How can a small protein grip a surface that is part helix and part strand, with greasy side chains lying among charged ones? It has to cover the nonpolar patches without stranding polar groups away from water. That is the problem posed by this site on prefoldin subunit 2 from Fungi incertae sedis.

Target sequence: MSTEVVSGANVTPKLSNQETISQFNTMKQELQAIAQKIGELELERDEYQLVIETISPLNGDRKCFRLIGGVLVERTVQDVLPAVKQNMDGIMTLIKQLATSYKKREEEAEAFKQKYNIKIKA

Starting minibinder, 90 residues: MASEALEALARKLRRKGYDVEIQRLRIRTPDGEPAYLIVFIVKKGGKEDILIVIVPEKKLERFAKLMEKVLENIDDLEEAVEEVSKELSQ

Structure prediction before any mutation:
């Protein structure tokens, strides 16, 4: 239906064919950067999930050793697990925000492509 | 650095006959200091033990090296952590 690397005949007067194509490519590069960041966060989330899966079955009274200023302070799994889960929830929230931003920018790039009759060559 | 020190410790544990997995998370303590939460999953002779240690980021390399040294004469991981704690407090 559409061809690649084609500028439209009815573009806004202040954008040349080269500027229109360059702007669209910039929008695509921004989308790729967001997708890469989401992937990095998903890997980090998976690391949190693995630790949670490992320590969740443990008795809540299980000792966790914490070094503070050269002094060993005892904690328990019951104390630590909620903090780890909270950190993972924060990562999941950021992923959701970036996915929403990705979707919005994807729609903007499509609208720009249609407005300036940019065609993708098959 | 920190990854190398933990890798060396894992090799030491394997030489003692443990099957070892180490999981590591970077966390923020309530007082804001960066730290690692480290999970040691060790198996020997069908027996599994899990040790959880929270170590300040700047102390991780020294902690791991002291653990490696202490494990030359101590077989129990919890006992080894207690001994390392004493040495770190000096």
């Amino acid at each position: 239906m559409s061809t690649e690397v084609v500028s439209g005949a009815n573009v806004t007067p202040k954008l040349s064919n080269q500027e229109t194509i360059s702007q669209f490519n910039t929008m695509k590069q921004e989308l790729q950067a967001i997708a890469q960041k989401i992937g990095e966060l998903e890997l980090e989330r998976d690391e949190y999930q693995l630790v949670i899966e490992t320590i969740s079955p443990l008795n809540g009274d299980r000792k966790c050793f914490r070094l503070i200023g050269g002094v060993l302070v005892e904690r328990t799994v019951q104390d630590v697990l909620p903090a780890v889960k909270q950190n993972m929830d924060g990562i999941m929230t950021l992923i959701k925000q970036l996915a929403t931003s990705y979707k919005k920018r994807e729609e903007e790039a499509e609208a720009f492509k249609q407005k300036y009759n940019i065609k993708i060559k098959a | 650095m920190a990854s190398e020190a933990l890798e060396a410790l894992a090799r030491k544990l394997r030489r003692k006959g443990y099957d070892v997995e180490i999981q590591r998370l970077r966390i923020r303590t309530p007082d804001g200091e960066p730290a690692y939460l480290i999970v040691f999953i060790v198996k020997k002779g069908g027996k599994e033990d899990i040790l959880i240690v929270i170590v300040p980021e700047k102390k991780l390399e020294r902690f791991a090296k002291l653990m490696e040294k202490v494990l030359e004469n101590i077989d129990d991981l919890e006992e080894a952590v207690e001994e390392v704690s004493k040495e770190l407090s000096q």

None of these binders has been made or assayed, so all structures and outcomes are predictions. Each mutant is built from, and compared with, the working design, meaning the best so far. Target residues are identified as such, and all others belong to the binder.

## Loop position 31

What does D31G do? The modelled interface is essentially unchanged. Glycine gives up the aspartate's salt bridge to target R66, suggesting that this charge pair contributes little overall. The working design keeps D31.

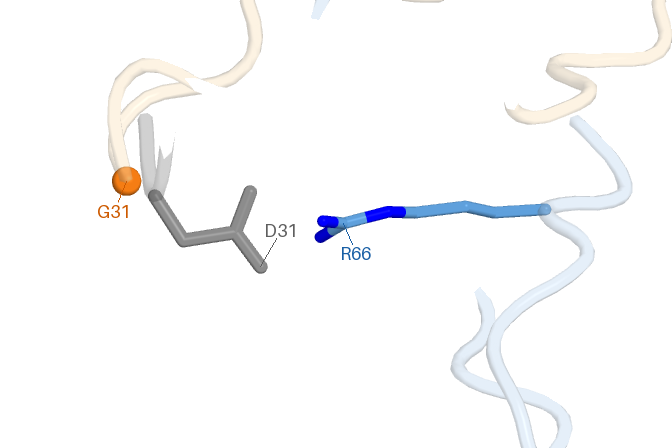
D31G beside target R66, with the old side chain gray, the new one orange and target residues blue. The close-ups each come from a single predicted structure, whose polar contacts are dashed; some don't hold up in repeat predictions, and the text doesn't count them.

## Strand 3 and two helices

How do R15K, L51G, V53A and S85M fare together? They bring a predicted gain, and all four are carried forward. In helix 3, S85 packs against target L72 and hydrogen-bonds to its backbone, whereas M85 lies against target F65 and R66. In strand 3, G51 gives up leucine's packing with target F65, and A53 only grazes that ring. Position 15 makes no steady contact. The smaller strand residues may make room for methionine, but no replacement is tested alone.

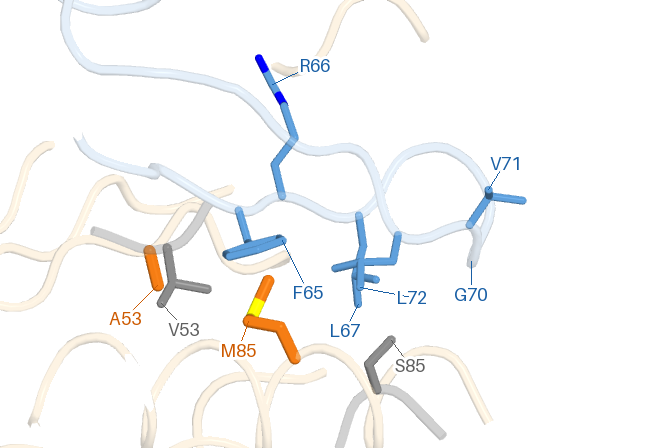
S85M and V53A with target F65, R66, L67 and L72.

## Positions 25, 53, 78 and 86

What follows from L25F, A53V, E78D and K86Y? The modelled interface deteriorates. In strand 1, L25 nestles among target E47, Y48, V51 and V84. F25 shifts toward target L50 and T54, while Q23 loses its packing with the former and its hydrogen bond to the latter, so the ring may displace the glutamine. The shorter D78 also loses a salt bridge to target R62.

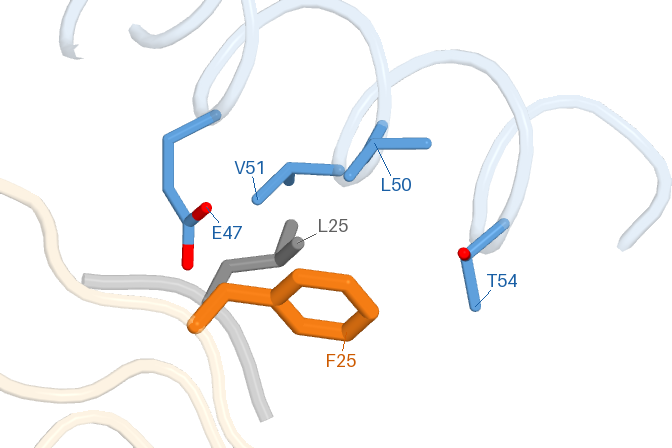
L25F near target E47, L50, V51 and T54, with the old binder laid onto the new pose.

## Valine at 23

What about Q23V alone, in strand 1? The result is a predicted loss. Glutamine lies along target L50, V51 and T54 and hydrogen-bonds to the threonine. Valine touches only target V51, probably because it lacks both the reach and the polar tip.

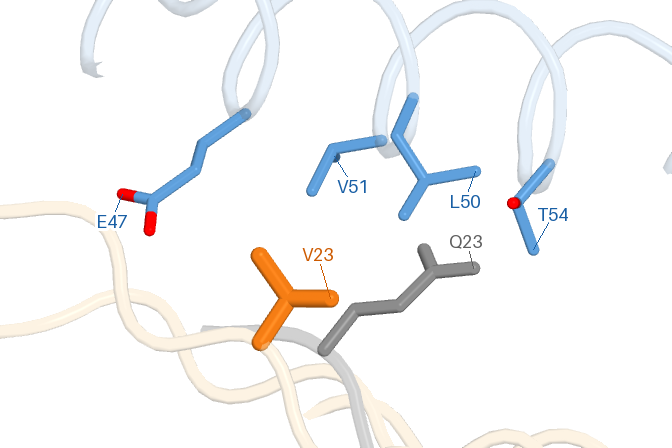
Q23V with target E47, L50, V51 and T54.

## Tryptophan at 23

How does Q23W compare? The modelled interface deteriorates sharply. Tryptophan still covers target L50 and V51 but loses the packing and hydrogen bond with target T54. Nonpolar bulk appears to be no substitute for a well-placed amide.

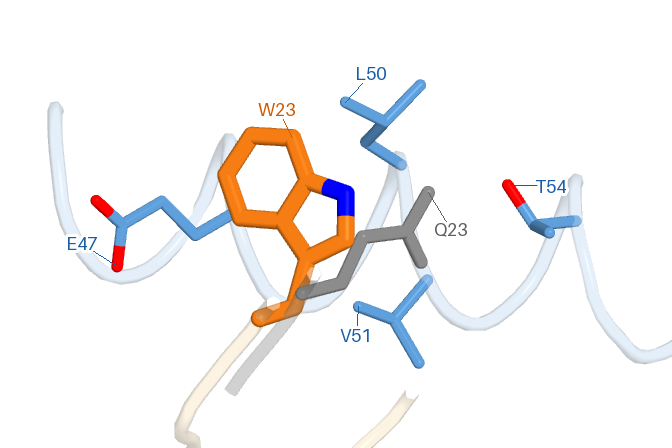
Q23W with target E47, L50, V51 and T54.

## Positions 25, 53, 56 and 78

What comes of L25F, A53I, P56V and E78D? A large predicted loss follows. Again F25 moves onto target L50 and T54, Q23 loses its hydrogen bond, and D78 forms no salt bridge with target R62. In the loop after strand 3, V56 merely brushes target L67 where proline sits against it, which may add to the cost.

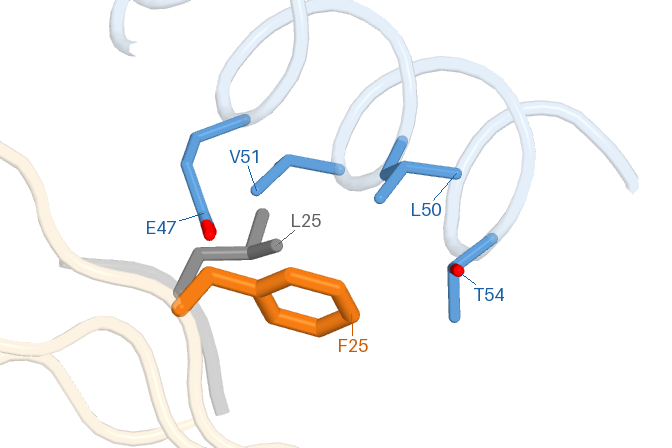
L25F near target E47, L50, V51 and T54, with the old binder superimposed on the new pose.

## Positions 23, 50, 52 and 59

Where do Q23H, I50M, I52V and K59G lead? The modelled interface deteriorates greatly. H23 hydrogen-bonds to target E47 instead of target T54, and G59 in helix 2 loses lysine's contact with target L67. In strand 3, M50 and V52 preserve their predecessors' contacts, making the other two replacements likelier causes.

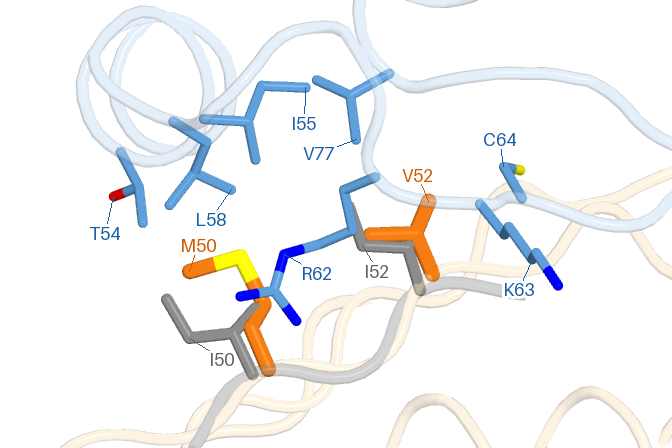
I52V and I50M with target I55, L58, R62 and C64.

## Positions 23, 25, 49 and 54

What is the effect of Q23E, L25F, D49N and I54V? The predicted loss is large. E23 has no steady contact, perhaps because its charge is costly to bury against the target helix. F25 again shifts toward target L50 and T54, and in strand 2, V39 and I41 let go of target I55 and T54. V54 keeps its backbone pairing with the target strand.

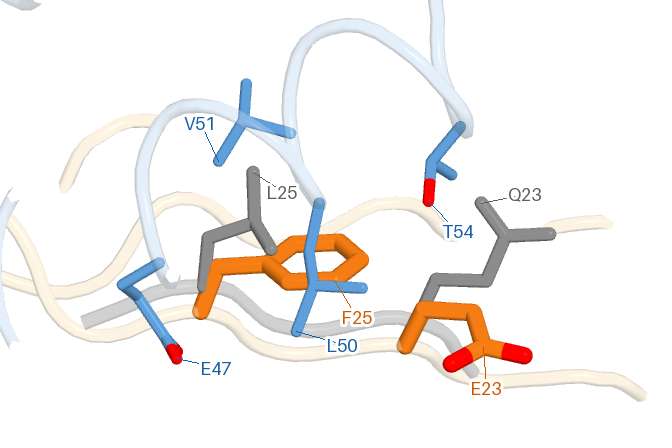
L25F and Q23E near target E47, L50, V51 and T54, with the old binder laid onto the new pose.

## Leucine at 49

Does D49L alter anything? The prediction stays about level. Neither side chain at this strand 3 position steadily touches the target, so the added hydrocarbon apparently has nothing to cover. D49 stays.

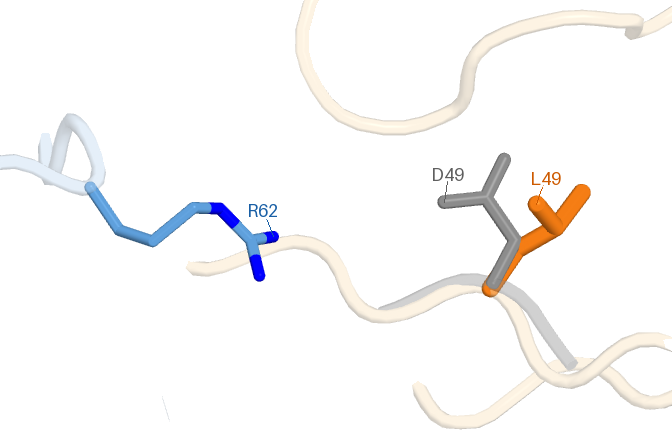
D49L with target R62.

## Phenylalanine at 56

What happens with P56F? The modelled interface deteriorates. Both residues rest against target L67, so the contacts do not explain the result. Proline's restricted backbone may help shape this loop.

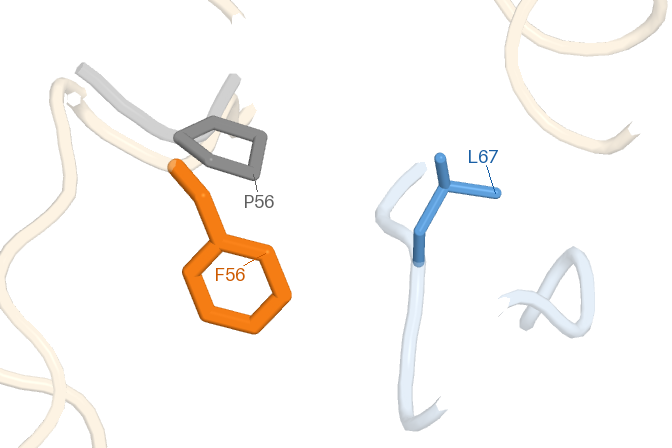
P56F with target L67.

## Positions 25, 52, 83 and 89

How do L25I, I52L, E83R and S89P perform? The modelled interface improves, and this mutant becomes the working design. I25 keeps leucine's partners, L52 still meets target C64, and R83 makes no steady contact. Position 89 switches from target L72 to target L67. Meanwhile V39 adds packing with target V51, and I54 gains packing with target C64 and a backbone hydrogen bond to target L67. Altered branching may refine the fit, though the credit belongs to the set.

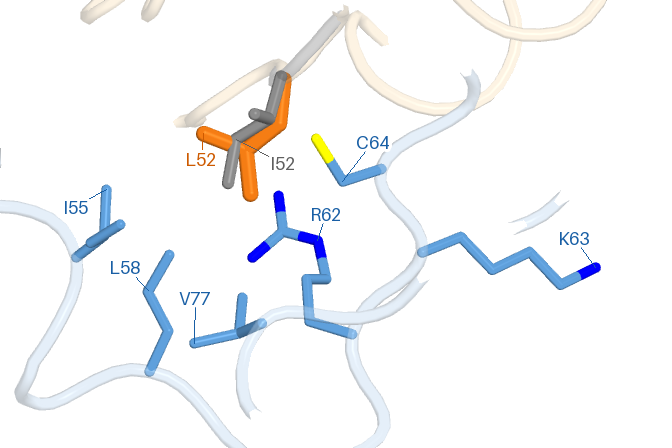
I52L with target I55, L58, R62, C64 and V77.

## Positions 25, 39, 52 and 89

What do I25V, V39L, L52W and P89Y produce? They give a large predicted loss. W52 reaches beyond target C64 to target R62, K63, T76, V77 and V80, and L39 and Y89 also add contacts. Yet V25 loses target V84, and L88 loses target L67. The larger side chains may crowd the interface even as they touch more of it.

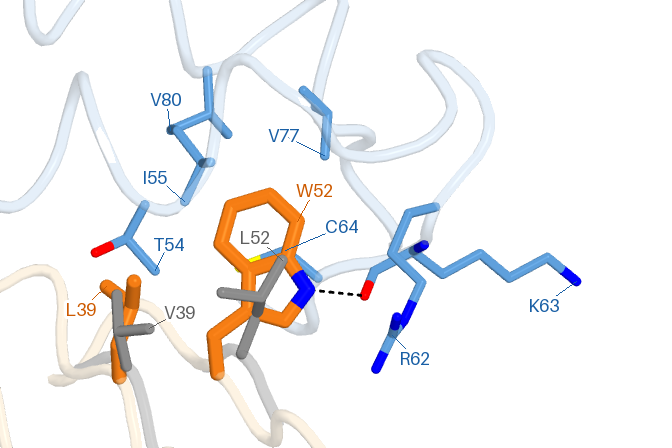
L52W and V39L with target T54, I55, K63, C64, V77 and V80.

## Across the three strands

What about I25V, R26I, L37I and I54S? The modelled interface holds about steady, and the working design stays. S54 loses packing with target C64 and V80 but keeps its backbone hydrogen bonds to target F65 and L67, just as I26 keeps its own to target Y48. V25 loses target V84. New packing by I37 on target V80 and by I27 on target A83, V84 and N87 may compensate.

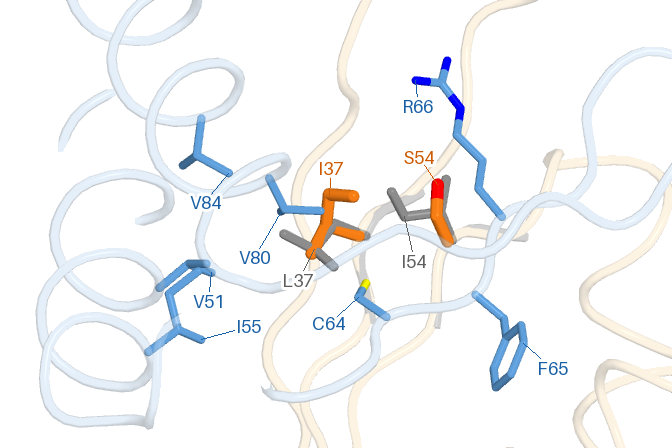
I54S and L37I with target C64, F65, R66, V80 and V84.

## Positions 23, 54, 56 and 86

How does the design respond to Q23F, I54M, P56I and K86R? Its modelled interface deteriorates markedly. F23 cannot hydrogen-bond to target T54, M54 loses the backbone bond to target L67, and I56 loses proline's packing on that leucine. Earlier single replacements point to positions 23 and 56 as plausible contributors.

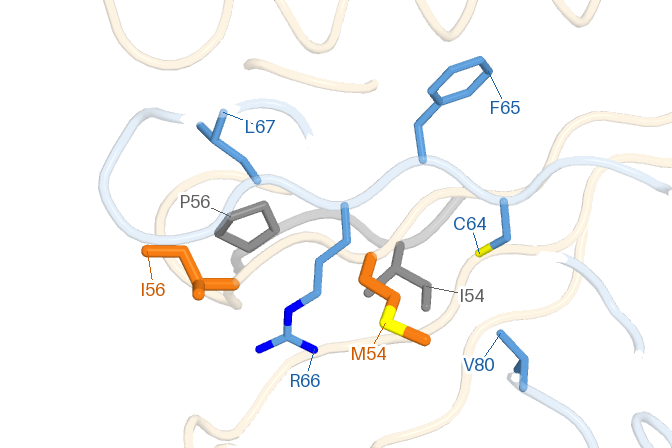
I54M and P56I with target C64, F65, R66, L67 and V80.

## Positions 50, 52, 59 and 82

What results from I50D, L52R, K59F and E82L? There is a steep predicted loss. D50 adds a salt bridge to target R62, but R52 brings a positive charge near that same arginine and among nonpolar target L58, C64 and V77. Repulsion and charge burial may outweigh the new pairing. F59 and L82 keep the old contacts.

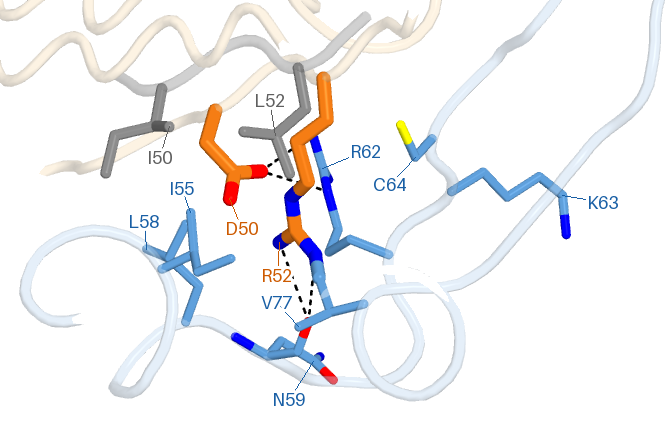
L52R and I50D with target L58, N59, R62, C64 and V77.

## Positions 26, 54, 56 and 86

Where do R26L, I54V, P56R and K86A take the design? The modelled interface deteriorates severely. Backbone hydrogen bonds at 26 and 54 survive, but V54 no longer packs against target C64 and V80. R56 only skims target L67, and A86 scarcely reaches target L72. Thinner packing and the missing proline could both matter.

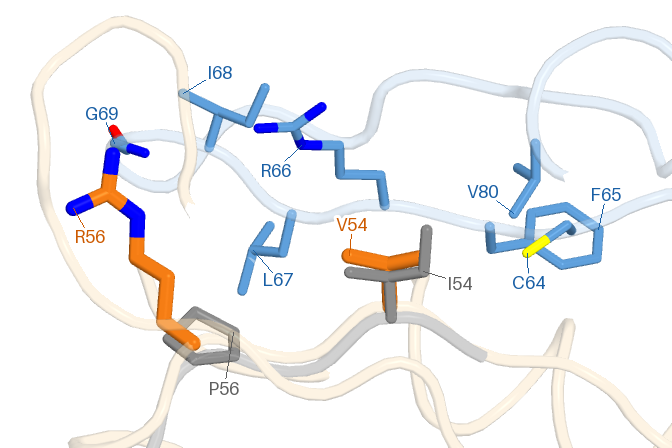
I54V and P56R with target C64, F65, R66, L67 and V80.

## Strands 1 and 3

What do I25H, R26M, L52W and A53M bring? The predicted loss is large, and the binder cannot be placed reliably, so its new contacts are unknown. Histidine may suit the patch around target V51 and V84 less well than isoleucine, and tryptophan may crowd target C64, but both ideas are conjecture.

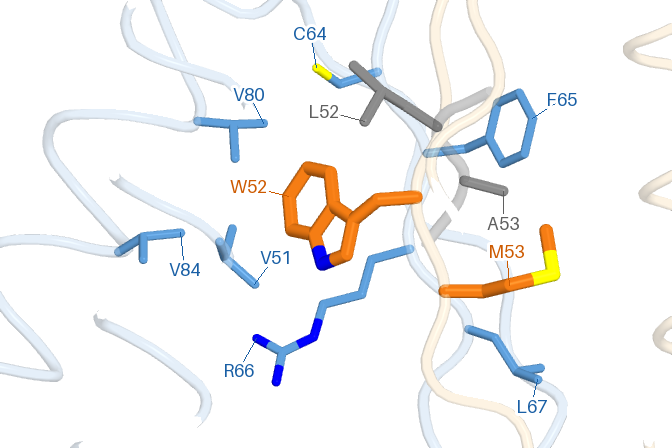
L52W and A53M with target V51, C64, F65 and V80.

## Strand 2 and helix 3

How do V39R, I41L, E78F and E82T turn out? They cause a heavy predicted loss, with no trustworthy bound arrangement. In the working design, V39 meets nonpolar target V51 and I55, and E78 pairs with target R62. Adding a charge at the first site and removing one at the second are possible causes.

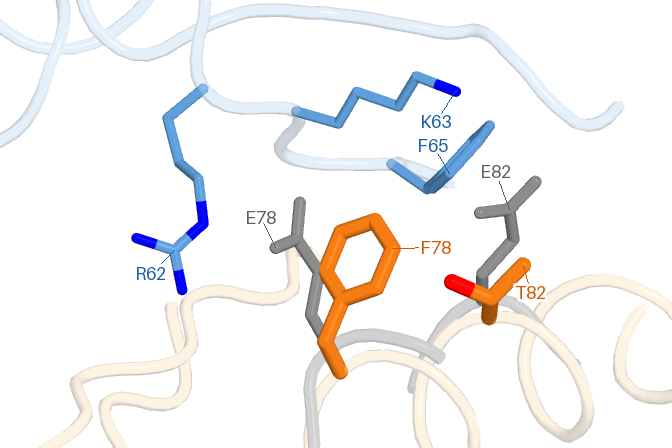
E78F and E82T near target R62, K63 and F65, with the mutant laid onto the earlier design's pose.

## Loop position 29

What does T29M do? It yields a predicted gain and is kept. Threonine only grazes target R66, whereas methionine lies against target R66, R75, D79 and V80. Its flexible chain probably covers the valine and the hydrocarbon stems of the charged residues. Nearby, I27 gains packing with target A83 and V84, and the R28 backbone hydrogen-bonds to target N87. Q23 loses packing with target T54 but retains the hydrogen bond.

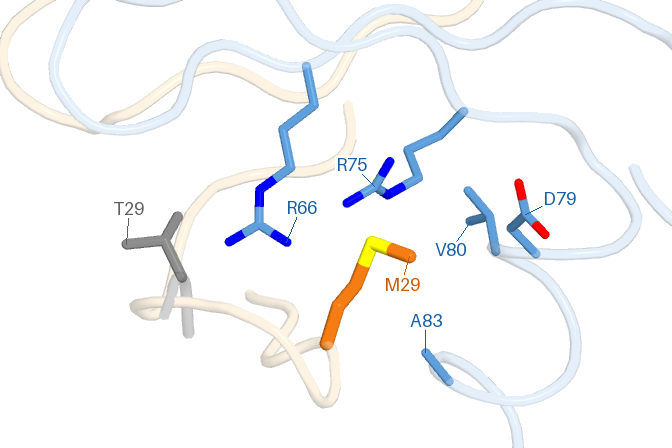
T29M near target R66, R75, D79 and V80, with the old binder laid onto the new pose.

## What the predictions favor

The T29M mutant is the best design overall, with a confidently modelled interface and a large predicted gain over the start. It carries R15K, L25I, T29M, L51G, I52L, V53A, E83R, S85M and S89P.

Final sequence: MASEALEALARKLRKKGYDVEIQRIRIRMPDGEPAYLIVFIVKKGGKEDIGLAIVPEKKLERFAKLMEKVLENIDDLEEAVERVMKELPQ

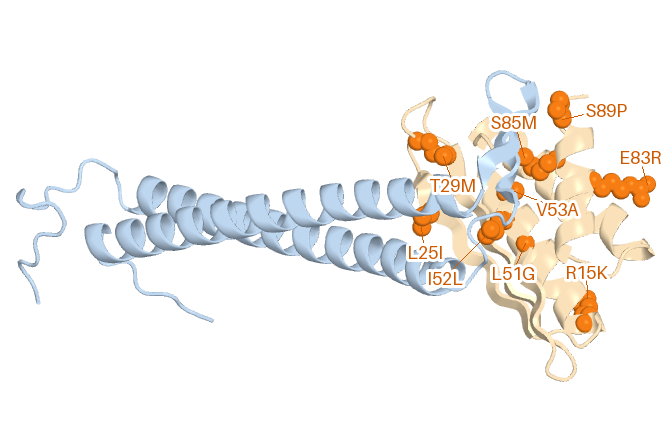
The final complex, with the target pale blue, the binder pale orange and side chains that differ from the start as orange spheres.

Against the target's helices, the predictions favor glutamine at binder position 23, hydrogen-bonded to target T54, beside moderately sized aliphatic residues at 25, 27, 37, 39 and 41. Along the target's strand, they favor leucine at 52, backbone pairing from 54 to target F65 and L67, and proline at 56. Methionines at 29 and 85 extend the packing around target R66, the latter accompanied by small residues at 51 and 53, while E78 pairs with target R62.

The evidence is most direct for Q23, M29 and P56, where single replacements change the outcome. Those tried at 31 and 49 make little difference. The combined mutants argue, less certainly, for avoiding rings at 25, tryptophan at 52 and arginine at 39 or 52. Overall, the predictions favor side chains that fit the available space and preserve hydrogen bonds over those that simply touch more of the target.